The target is a helix-turn-helix DNA binding domain protein.

Target sequence: MSERNKAMYLSRGQVAERLGVQQGALSNYKLPEPDAIIGPLNADGTVPRGTTRGWLPETIDEWHARRPGHGGRPRKHTS

Starting antibody Fv, numbered sequentially along each chain: VH: EVKLVESGGGLVQPGGSLKLSCAASGITFSQYRMSWVRQTPEKRLEWVAYIQRSGSDSYYPDTVKGRFTISRDNAKNSLYLQMSSLRSEDTAMYYCARISLNLFGFRTFDVWGAGTTVTVSS VL: DIQMTQSPSSLSASLGGKVTITCKASQDISNRVAWYQHKPGKGPRLLIQYADNLRPDIPSRFTGSGSGRDYSFSISNLEPEDIAIYYCLQHHLFFTFGGGTQLEIK

Modelled complex:
């Protein structure tokens, strides 16, 4: 695998940055399920609460493009 | 060893409904996003739907949105496509496809079934 | 929506020769392009992903290249088994296939 093929996953904070919202505002979103999970799964295969998650930009962009009322929450950077 | 087998195709009249199934084996099915892709009589390939690993989100192009529903049953290693309000332009070979797991960002259809034929004709 | 314009729609070439197929995207797709081979009675076969990354079981005579909006796929040392329809796919935002190229060996 060449180095130029390495994927970069977005953290939750980087998802917020990509969407133009504060990270705290993400709690009001139903983000798509992550592409990557850091850490072990529960015995039943479910994701433990609080587990670190990562998303490919494509996953976020596709989810964002299909949201009802797309255009999202207003981005604010005056604070 | 990885195998995807579609079924449920057939002849339907315009306005009709049909449910396609895809049985997966040789993989941990719940770990993969899945998709339906069709080949028209004109030999065009068209993405029809994809669904997240848990079934939490599904996505469609405008051509089928509101008429087709992708779903999955991870306990049965099965993927489904419920088609309704069928039109003649939905006539195609329908393929079940796995979306790759590669962490290097290769979100492509890496495993396909042999397809099932849907013909919409009066 | 991202459009993929694939050229040519058909090709005829000699055994042992080389052919090149191109795809142009309607916007920059950051190498999110794959190339497929499709033969009757089978599902499509993934040959190349991420513009130039050859799948492990695919012969090195298949190559891909390009960047931005412009991508190319070549087959060298053509063999009879290469008769098929070839498609590009963008996967930058959802999925769009090119129109396909029918390859014939004369």
């Amino acid at each position: 695998m060449s180095e130029r093929n390495k994927a970069m996953y977005l953290s939750r904070g980087q998802v917020a940055e990509r969407l133009g919202v504060q990270q705290g505002a993400l709690s009001n979103y139903k983000l798509p399920e992550p592409d990557a999970i850091i850490g072990p799964l529960n015995a039943d295969g479910t994701v433990p609460r609080g587990t670190t998650r990562g998303w490919l930009p494509e996953t976020i962009d596709e989810w964002h493009a299909r949201r009802p009322g797309h255009g999202g929450r207003p981005r604010k950077h005056t604070s | 060893e990885v195998k995807l087998v579609e079924s449920g195709g057939g002849l339907v009249q315009p306005g009709g409904s049909l449910k396609l199934s895809c049985a997966a084996s040789g993989i941990t099915f719940s770990q993969y996003r899945m998709s339906w892709v069709r080949q028209t009589p004109e030999k065009r390939l068209e993405w029809v739907a994809y669904i997240q690993r848990s079934g939490s989100d599904s996505y469609y192009p405008d051509t089928v949105k509101g008429r087709f529903t992708i779903s999955r049953d991870n306990a049965k290693n099965s993927l489904y496509l419920q088609m309704s309000s069928l039109r003649s332009e939905d006539t195609a070979m329908y393929y079940c496809a796995r979306i790759s797991l590669n962490l290097f960002g290769f979100r492509t259809f890496d495993v396909w079934g042999a397809g099932t034929t849907v013909t919409v004709s009066s | 929506d991202i459009q993929m314009t694939q050229s040519p729609s058909s090709l005829s070439a000699s055994l042992g020769g080389k052919v090149t197929i191109t795809c142009k995207a309607s916007q920059d797709i950051s190498n999110r392009v794959a190339w497929y081979q499709h033969k009757p009675g089978k599902g499509p076969r993934l040959l190349i992903q991420y513009a130039d990354n050859l799948r492990p079981d695919i012969p090195s005579r298949f190559t891909g290249s390009g960047s931005g909006r412009d991508y190319s796929f070549s087959i060298s040392n053509l063999e009879p088994e290469d008769i098929a329809i070839y498609y590009c796919l963008q996967h930058h935002l959802f999925f769009t296939f090119g129109g396909g190229t029918q390859l014939e060996i004369k």

All structures and binding outcomes described here are computed predictions, not measurements.

## Trial 1

With phenylalanine in place of light-chain Tyr50 and tyrosine in place of light-chain His92, the predicted interface is about as stable as before. Position 50 gives up its packing against target Asn5, while position 92 remains marginal near target Glu58. The Asn5 contact therefore seems to contribute little, and the starting design is kept.

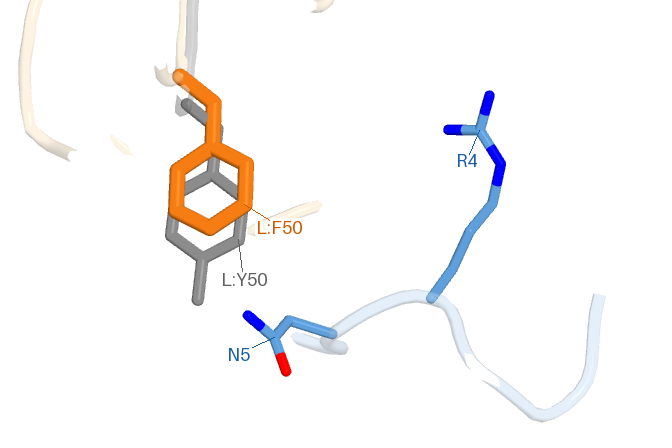
Phenylalanine in place of light-chain Tyr50 near target Arg4 and Asn5, with the old side chain gray, the new one orange and target residues blue. Only one of the repeated predictions is pictured each time, with dashes for its possible hydrogen bonds; some don't hold up in repeat predictions, and the text doesn't count them.

## Trial 2

For serine in place of heavy-chain Gln52, glutamate in place of heavy-chain Leu103 and tyrosine in place of light-chain Asn31, the predicted effect on binding is favorable. Gln52 only rests against target Glu33, whereas serine also hydrogen-bonds to it. Heavy-chain Arg53 and Asp57 gain bonds to the target backbone, perhaps because the smaller residue lets their loop settle closer. Positions 103 and 31 make little or no contact, though no change is tested alone. All three are carried forward.

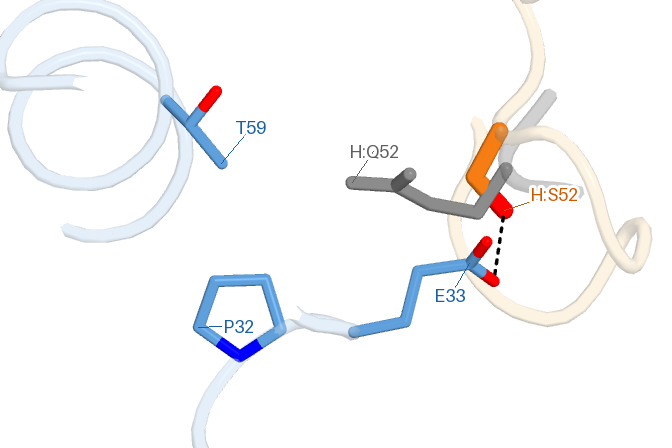
Serine in place of heavy-chain Gln52, with target Pro32, Glu33 and Thr59.

## Trial 3

With phenylalanine in place of both heavy-chain Tyr50 and Asp57, and tyrosine in place of light-chain Phe94, predicted binding is severely impaired. The phenylalanine side chains cannot reproduce the hydrogen bonds from Tyr50 to target Glu62 and from Asp57 to the target Glu33 backbone. Position 94 also adds a hydroxyl near Glu62. The variant cannot be placed reliably, so these are only possible causes.

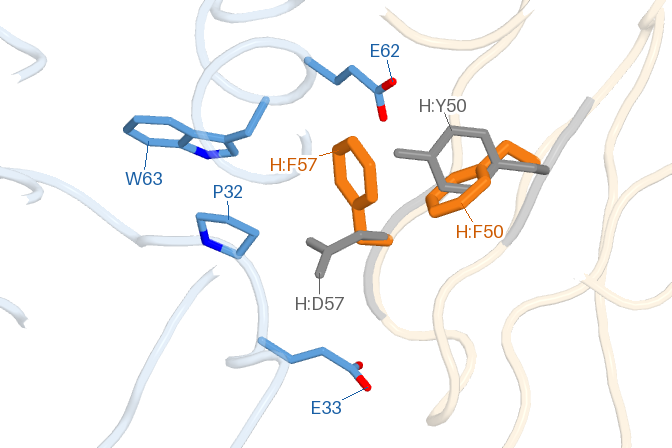
Phenylalanine in place of heavy-chain Tyr50 and Asp57, overlaid on the earlier design's pose, with target Pro32, Glu33, Glu62 and Trp63.

## Trial 4

The variant with leucine in place of heavy-chain Tyr59, proline in place of heavy-chain Phe106 and valine in place of light-chain Tyr50 is predicted to bind more weakly than the best design so far. Leucine leaves target Trp63 and Arg66 for Glu62, which heavy-chain Tyr50 stops contacting. Proline shifts from target Asn5 to Ala7 and Leu56, and valine loses target Arg4 but bonds to Asn5 through its own backbone. These gains apparently fail to replace the aromatic contacts.

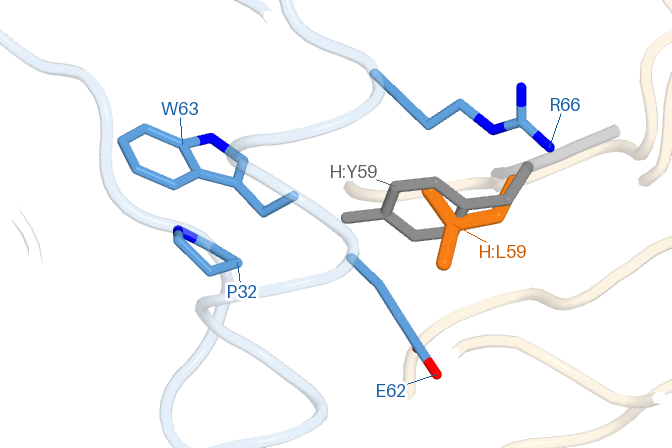
Leucine in place of heavy-chain Tyr59, with target Pro32, Glu62, Trp63 and Arg66.

## Trial 5

Leucine, isoleucine and arginine in place of heavy-chain Ser54, Leu101 and Phe104, respectively, with tryptophan in place of light-chain Tyr50, make the binder superior to the best design so far in modelled binding. Leu54 trades a side-chain hydrogen bond for packing against target Glu33. Ile101 reaches target Asp35 and Leu56, where leucine had no lasting contact. Position 104 exchanges packing against target Lys6 for a backbone-to-backbone bond with Ala7. Trp50 bonds to the target Arg4 backbone and lies against Ala7. The benefit may be shared, and all four changes are carried forward.

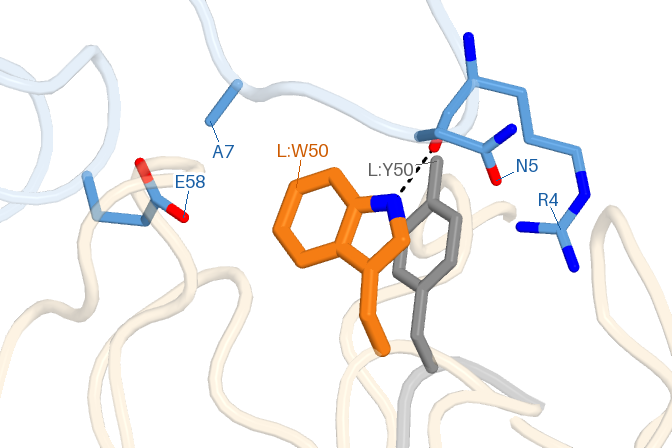
Tryptophan in place of light-chain Tyr50, with target Arg4, Asn5, Ala7 and Glu58.

## Trial 6

With asparagine and valine in place of heavy-chain Gly55 and Tyr59, and tyrosine and methionine in place of light-chain His92 and Phe94, the predicted interface is far less stable. Methionine preserves the contacts of Phe94, and positions 55 and 92 stay peripheral. Valine, however, loses target Trp63, and heavy-chain Ser56 loses its packing and backbone bond to target Glu33. Replacing the neighboring glycine may restrict that loop's shape.

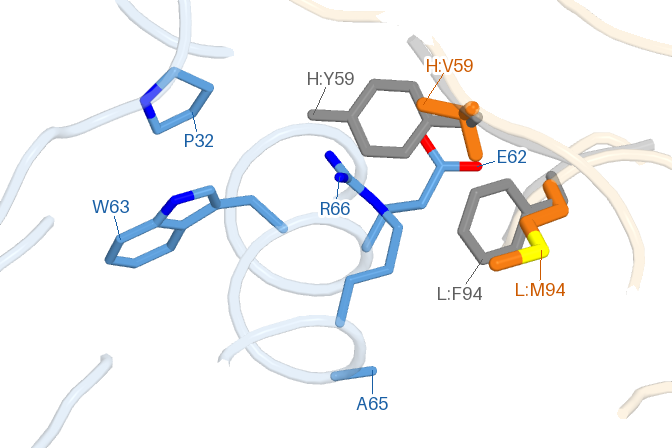
Methionine in place of light-chain Phe94 and valine in place of heavy-chain Tyr59, with target Glu62, Trp63 and Arg66.

## Trial 7

For arginine in place of heavy-chain Ser56 and isoleucine in place of heavy-chain Tyr59, the computed verdict on binding is strongly unfavorable. Arginine forms no salt bridge with target Glu33 and forfeits serine's side-chain hydrogen bond, suggesting that fit matters more here than opposite charge. Isoleucine touches target Glu62 instead of Trp63 and Arg66.

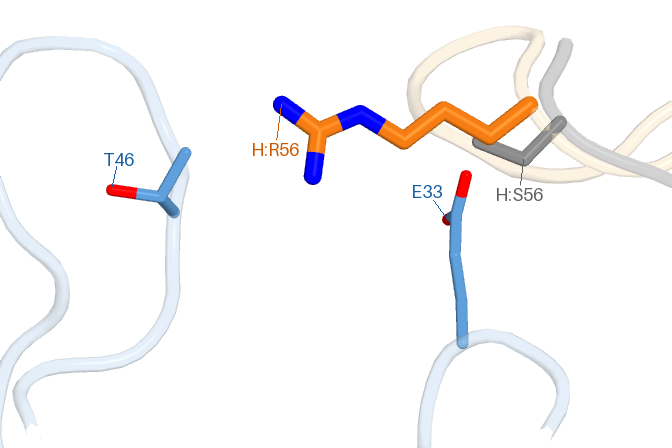
Arginine in place of heavy-chain Ser56, with target Glu33 and Thr46.

## Trial 8

With isoleucine in place of heavy-chain Arg33 and phenylalanine in place of light-chain Arg32, modelled binding is greatly impaired. The arginines form salt bridges with target Asp35 and Glu58, respectively, which their hydrophobic replacements only graze. The binder shifts, and heavy-chain Arg104 loses its backbone bond to target Ala7. Depriving these acids of their partners probably explains the decline.

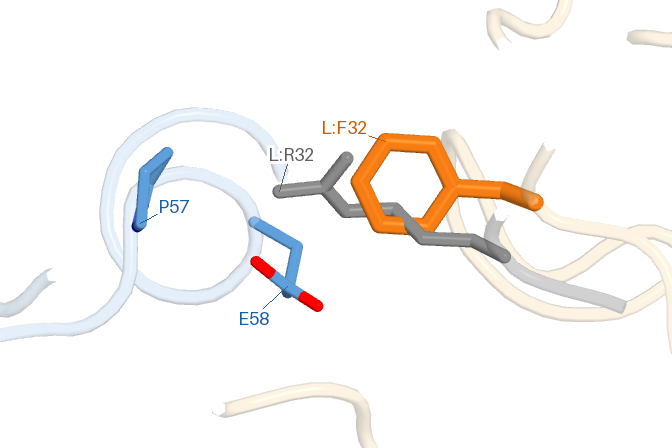
Phenylalanine in place of light-chain Arg32, with target Pro57 and Glu58.

## Trial 9

The variant with serine, glutamate, arginine and aspartate in place of heavy-chain Arg53, Ser56, Tyr59 and Gly105, respectively, is predicted to bind far more weakly than the best design so far. Its position on the target is too uncertain to assign contacts. Repulsion is a plausible cause, since the earlier arrangement would put Glu56 beside target Glu33 and Arg59 beside target Arg66.

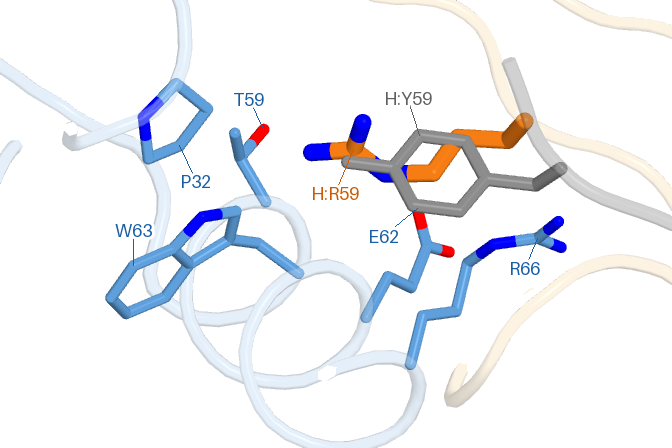
Arginine in place of heavy-chain Tyr59, with target Glu62, Trp63 and Arg66.

## Trial 10

Tryptophan in place of heavy-chain Tyr59, with phenylalanine, isoleucine and threonine in place of light-chain Tyr31, Asn53 and Phe94, leaves expected binding far inferior to that of the best design so far. Tryptophan keeps target Arg66 but loses Trp63, so an aromatic ring alone may not suffice. Thr94 loses target Glu62 and Arg66, Phe31 loses target Arg4, and position 53 stays out of contact. The binder also moves, and heavy-chain Ile101 disengages.

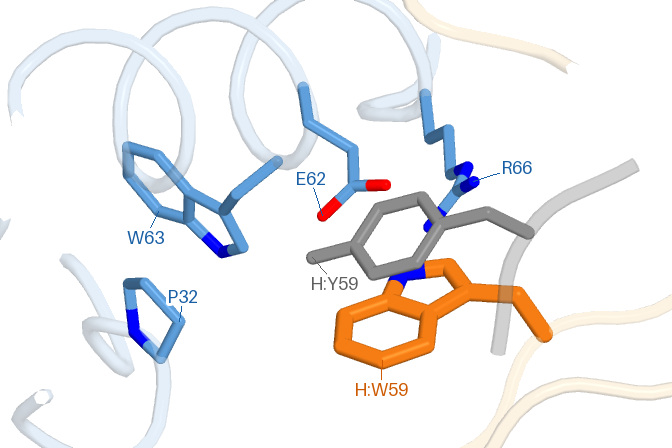
Tryptophan in place of heavy-chain Tyr59, with target Pro32, Glu62, Trp63 and Arg66.

## Trial 11

With glycine, tryptophan and threonine in place of heavy-chain Ser52, Ser56 and Gly105, respectively, the modelled interface is less stable. Tryptophan spreads across target Pro32, Glu33, Pro34 and Val47, but both serine hydroxyl bonds to Glu33 disappear, and threonine finds no consistent partner. The binder shifts, losing the packing of heavy-chain Ile101 and the backbone bond of heavy-chain Arg104. Broader packing apparently does not compensate.

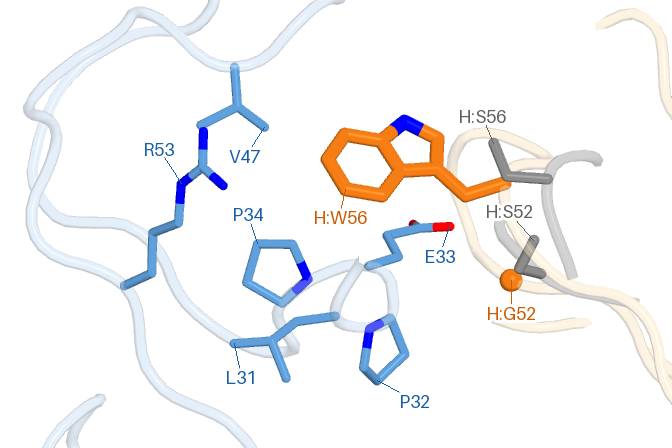
Tryptophan and glycine in place of heavy-chain Ser56 and Ser52, with target Pro32, Glu33, Pro34 and Val47.

## Trial 12

For glutamine in place of heavy-chain Tyr59 and methionine in place of light-chain Asp52, the binding prediction is strongly unfavorable. Glutamine retains target Arg66 but not Trp63, and neutral methionine cannot maintain the salt bridge to target Arg4. Either loss, or both, could account for the result.

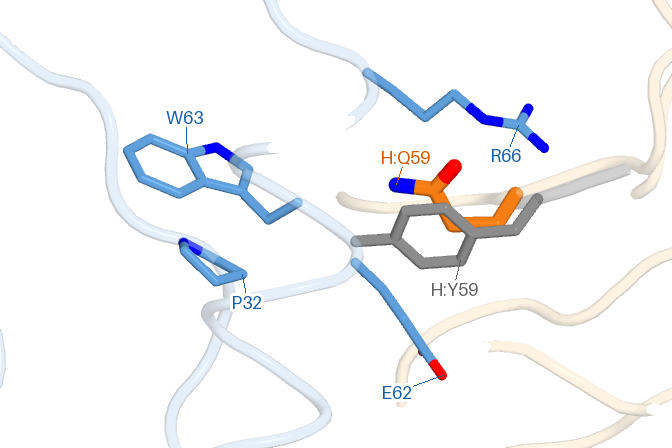
Glutamine in place of heavy-chain Tyr59, with target Pro32, Glu62, Trp63 and Arg66.

## Trial 13

With proline in place of both heavy-chain Asn102 and light-chain Leu93, computed binding is severely impaired. Local contacts explain little: position 93 still rests against target Asp61 and Glu62, and position 102 remains marginal. Proline may instead distort the loops, since the binder shifts, heavy-chain Ile101 leaves target Asp35 and Leu56, and heavy-chain Arg104 loses its bond to target Ala7.

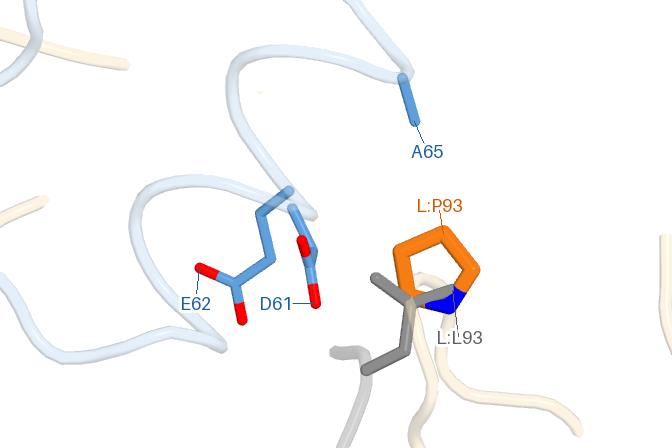
Proline in place of light-chain Leu93, with target Asp61, Glu62 and Ala65.

## Trial 14

The variant with glutamate in place of heavy-chain Asp57, and asparagine and tyrosine in place of light-chain Tyr31 and Trp50, is predicted to bind about as well as the best design so far. Glutamate reproduces aspartate's contacts with target Pro32 and Glu33. The light-chain reversions give up contacts with target Arg4 and Ala7, which suggests those contacts are dispensable. The changes are not kept.

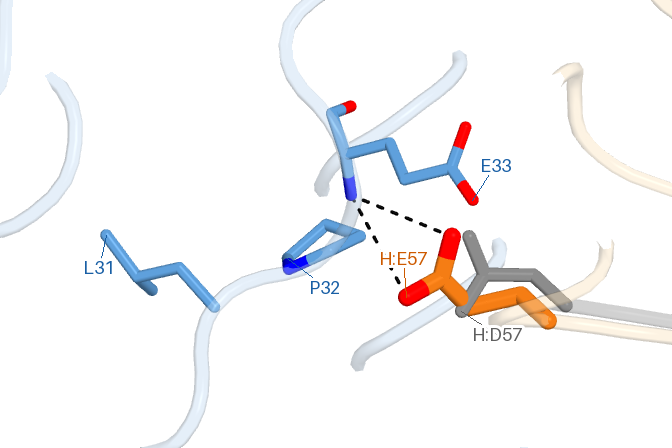
Glutamate in place of heavy-chain Asp57, with target Leu31, Pro32 and Glu33.

## Trial 15

Asparagine, tyrosine and histidine in place of heavy-chain Gly55, Ile101 and Arg107, with glutamate in place of light-chain Tyr31, make predicted binding far inferior to that of the best design so far. Histidine, shorter and mostly neutral, loses arginine's salt bridge to target Glu62 and its packing against Leu56 and Glu58, plausibly a major cost. Tyr101 keeps target Leu56 but not Asp35, Glu31 fails to engage target Arg4, and Asn55 stays peripheral as the binder shifts.

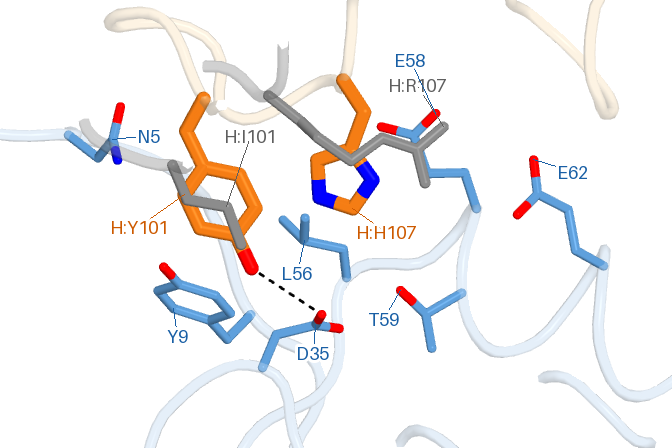
Tyrosine and histidine in place of heavy-chain Ile101 and Arg107, with target Asp35, Leu56, Glu58 and Glu62.

## Trial 16

With histidine and methionine in place of heavy-chain Ser52 and Asn102, and lysine in place of light-chain Phe94, the interface is expected to be far less stable. No dependable arrangement of the complex emerges. Judging from the earlier contacts, histidine may crowd target Glu33, while lysine removes a packing ring and brings positive charge toward target Arg66.

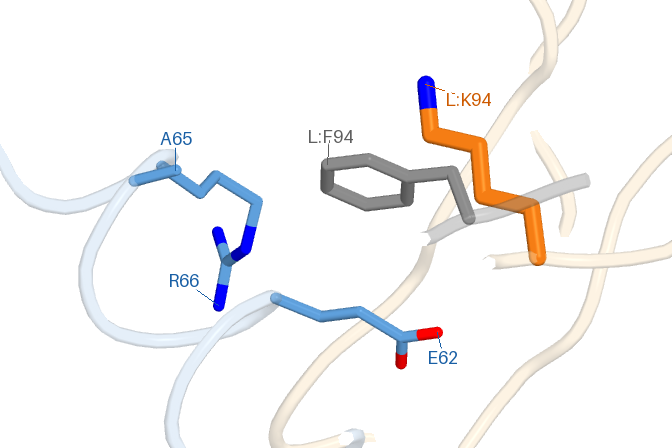
Lysine in place of light-chain Phe94, with target Glu62, Ala65 and Arg66.

## Trial 17

For proline in place of heavy-chain Arg53 and threonine in place of light-chain His91, the predicted effect on binding is favorable. Direct contacts do not explain this: proline gives up arginine's bonds to target Glu33, Pro34 and Asp35, and position 91 only skims target Glu58 either way. Elsewhere, heavy-chain Glu103 takes over the backbone bond to target Ala7 from heavy-chain Arg104, which now lies against target Arg4. Proline may stiffen its loop in a suitable shape, though its effect is not isolated. Both changes are kept.

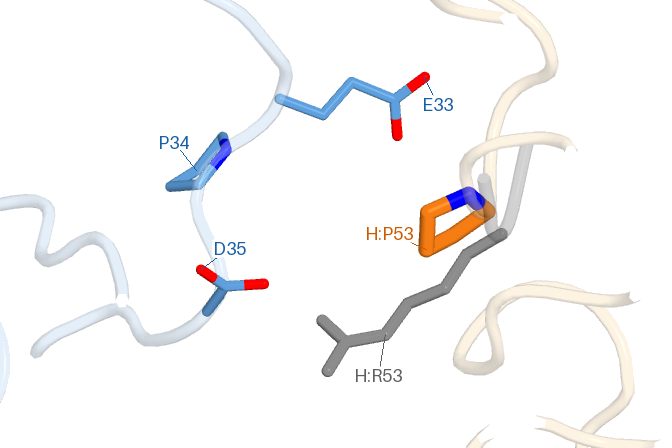
Proline in place of heavy-chain Arg53, with target Glu33, Pro34 and Asp35.

## Final design and target preferences

The best design overall combines the changes of trials 2, 5 and 17. It is predicted to bind far better than the starting design, with moderate confidence in the modelled interface.

Final sequence: VH: EVKLVESGGGLVQPGGSLKLSCAASGITFSQYRMSWVRQTPEKRLEWVAYISPLGSDSYYPDTVKGRFTISRDNAKNSLYLQMSSLRSEDTAMYYCARISINERGFRTFDVWGAGTTVTVSS VL: DIQMTQSPSSLSASLGGKVTITCKASQDISYRVAWYQHKPGKGPRLLIQWADNLRPDIPSRFTGSGSGRDYSFSISNLEPEDIAIYYCLQTHLFFTFGGGTQLEIK

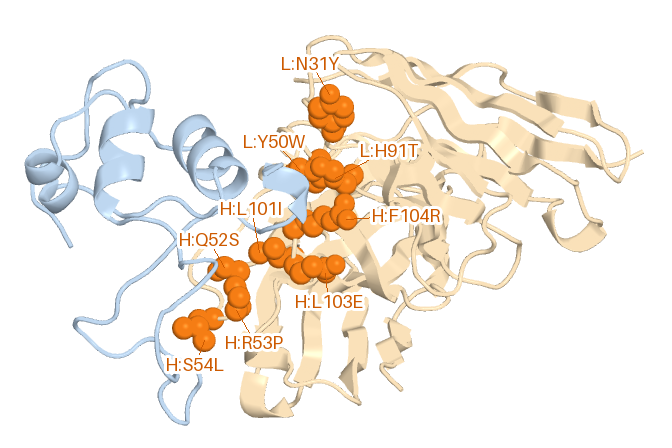
The whole final complex, with the target pale blue, the binder pale orange and side chains that differ from the start as orange spheres.

The predictions favor a binder that surrounds target Glu33 with hydrogen bonds, using small hydroxyl side chains at heavy-chain 52 and 56 and the backbone of heavy-chain 54 to 56. They also favor matched charges: heavy-chain Arg33 with target Asp35, heavy-chain Arg107 with target Glu62, light-chain Arg32 with target Glu58, and light-chain Asp52 with target Arg4.

On the target helix bearing Glu62, Trp63 and Arg66, the preferred partners are aromatic, namely tyrosine at heavy-chain 50 and 59 and phenylalanine at light-chain 94. Every variant replacing one of these fares worse, although always alongside other changes. A branched aliphatic residue at heavy-chain 101, here isoleucine, suits target Leu56 and Asp35, while the same loop's backbone pairs with target Ala7. Light-chain 31 and 50 appear more tolerant, and heavy-chain 57 accepts either acidic residue.

The predictions argue against removing the salt bridges, enlarging the serines around target Glu33, or adding like charges near target Glu33 or Arg66. Proline appears to depend on its site: it accompanies a gain at heavy-chain 53, but losses in variants carrying it at heavy-chain 102 or 106 or light-chain 93.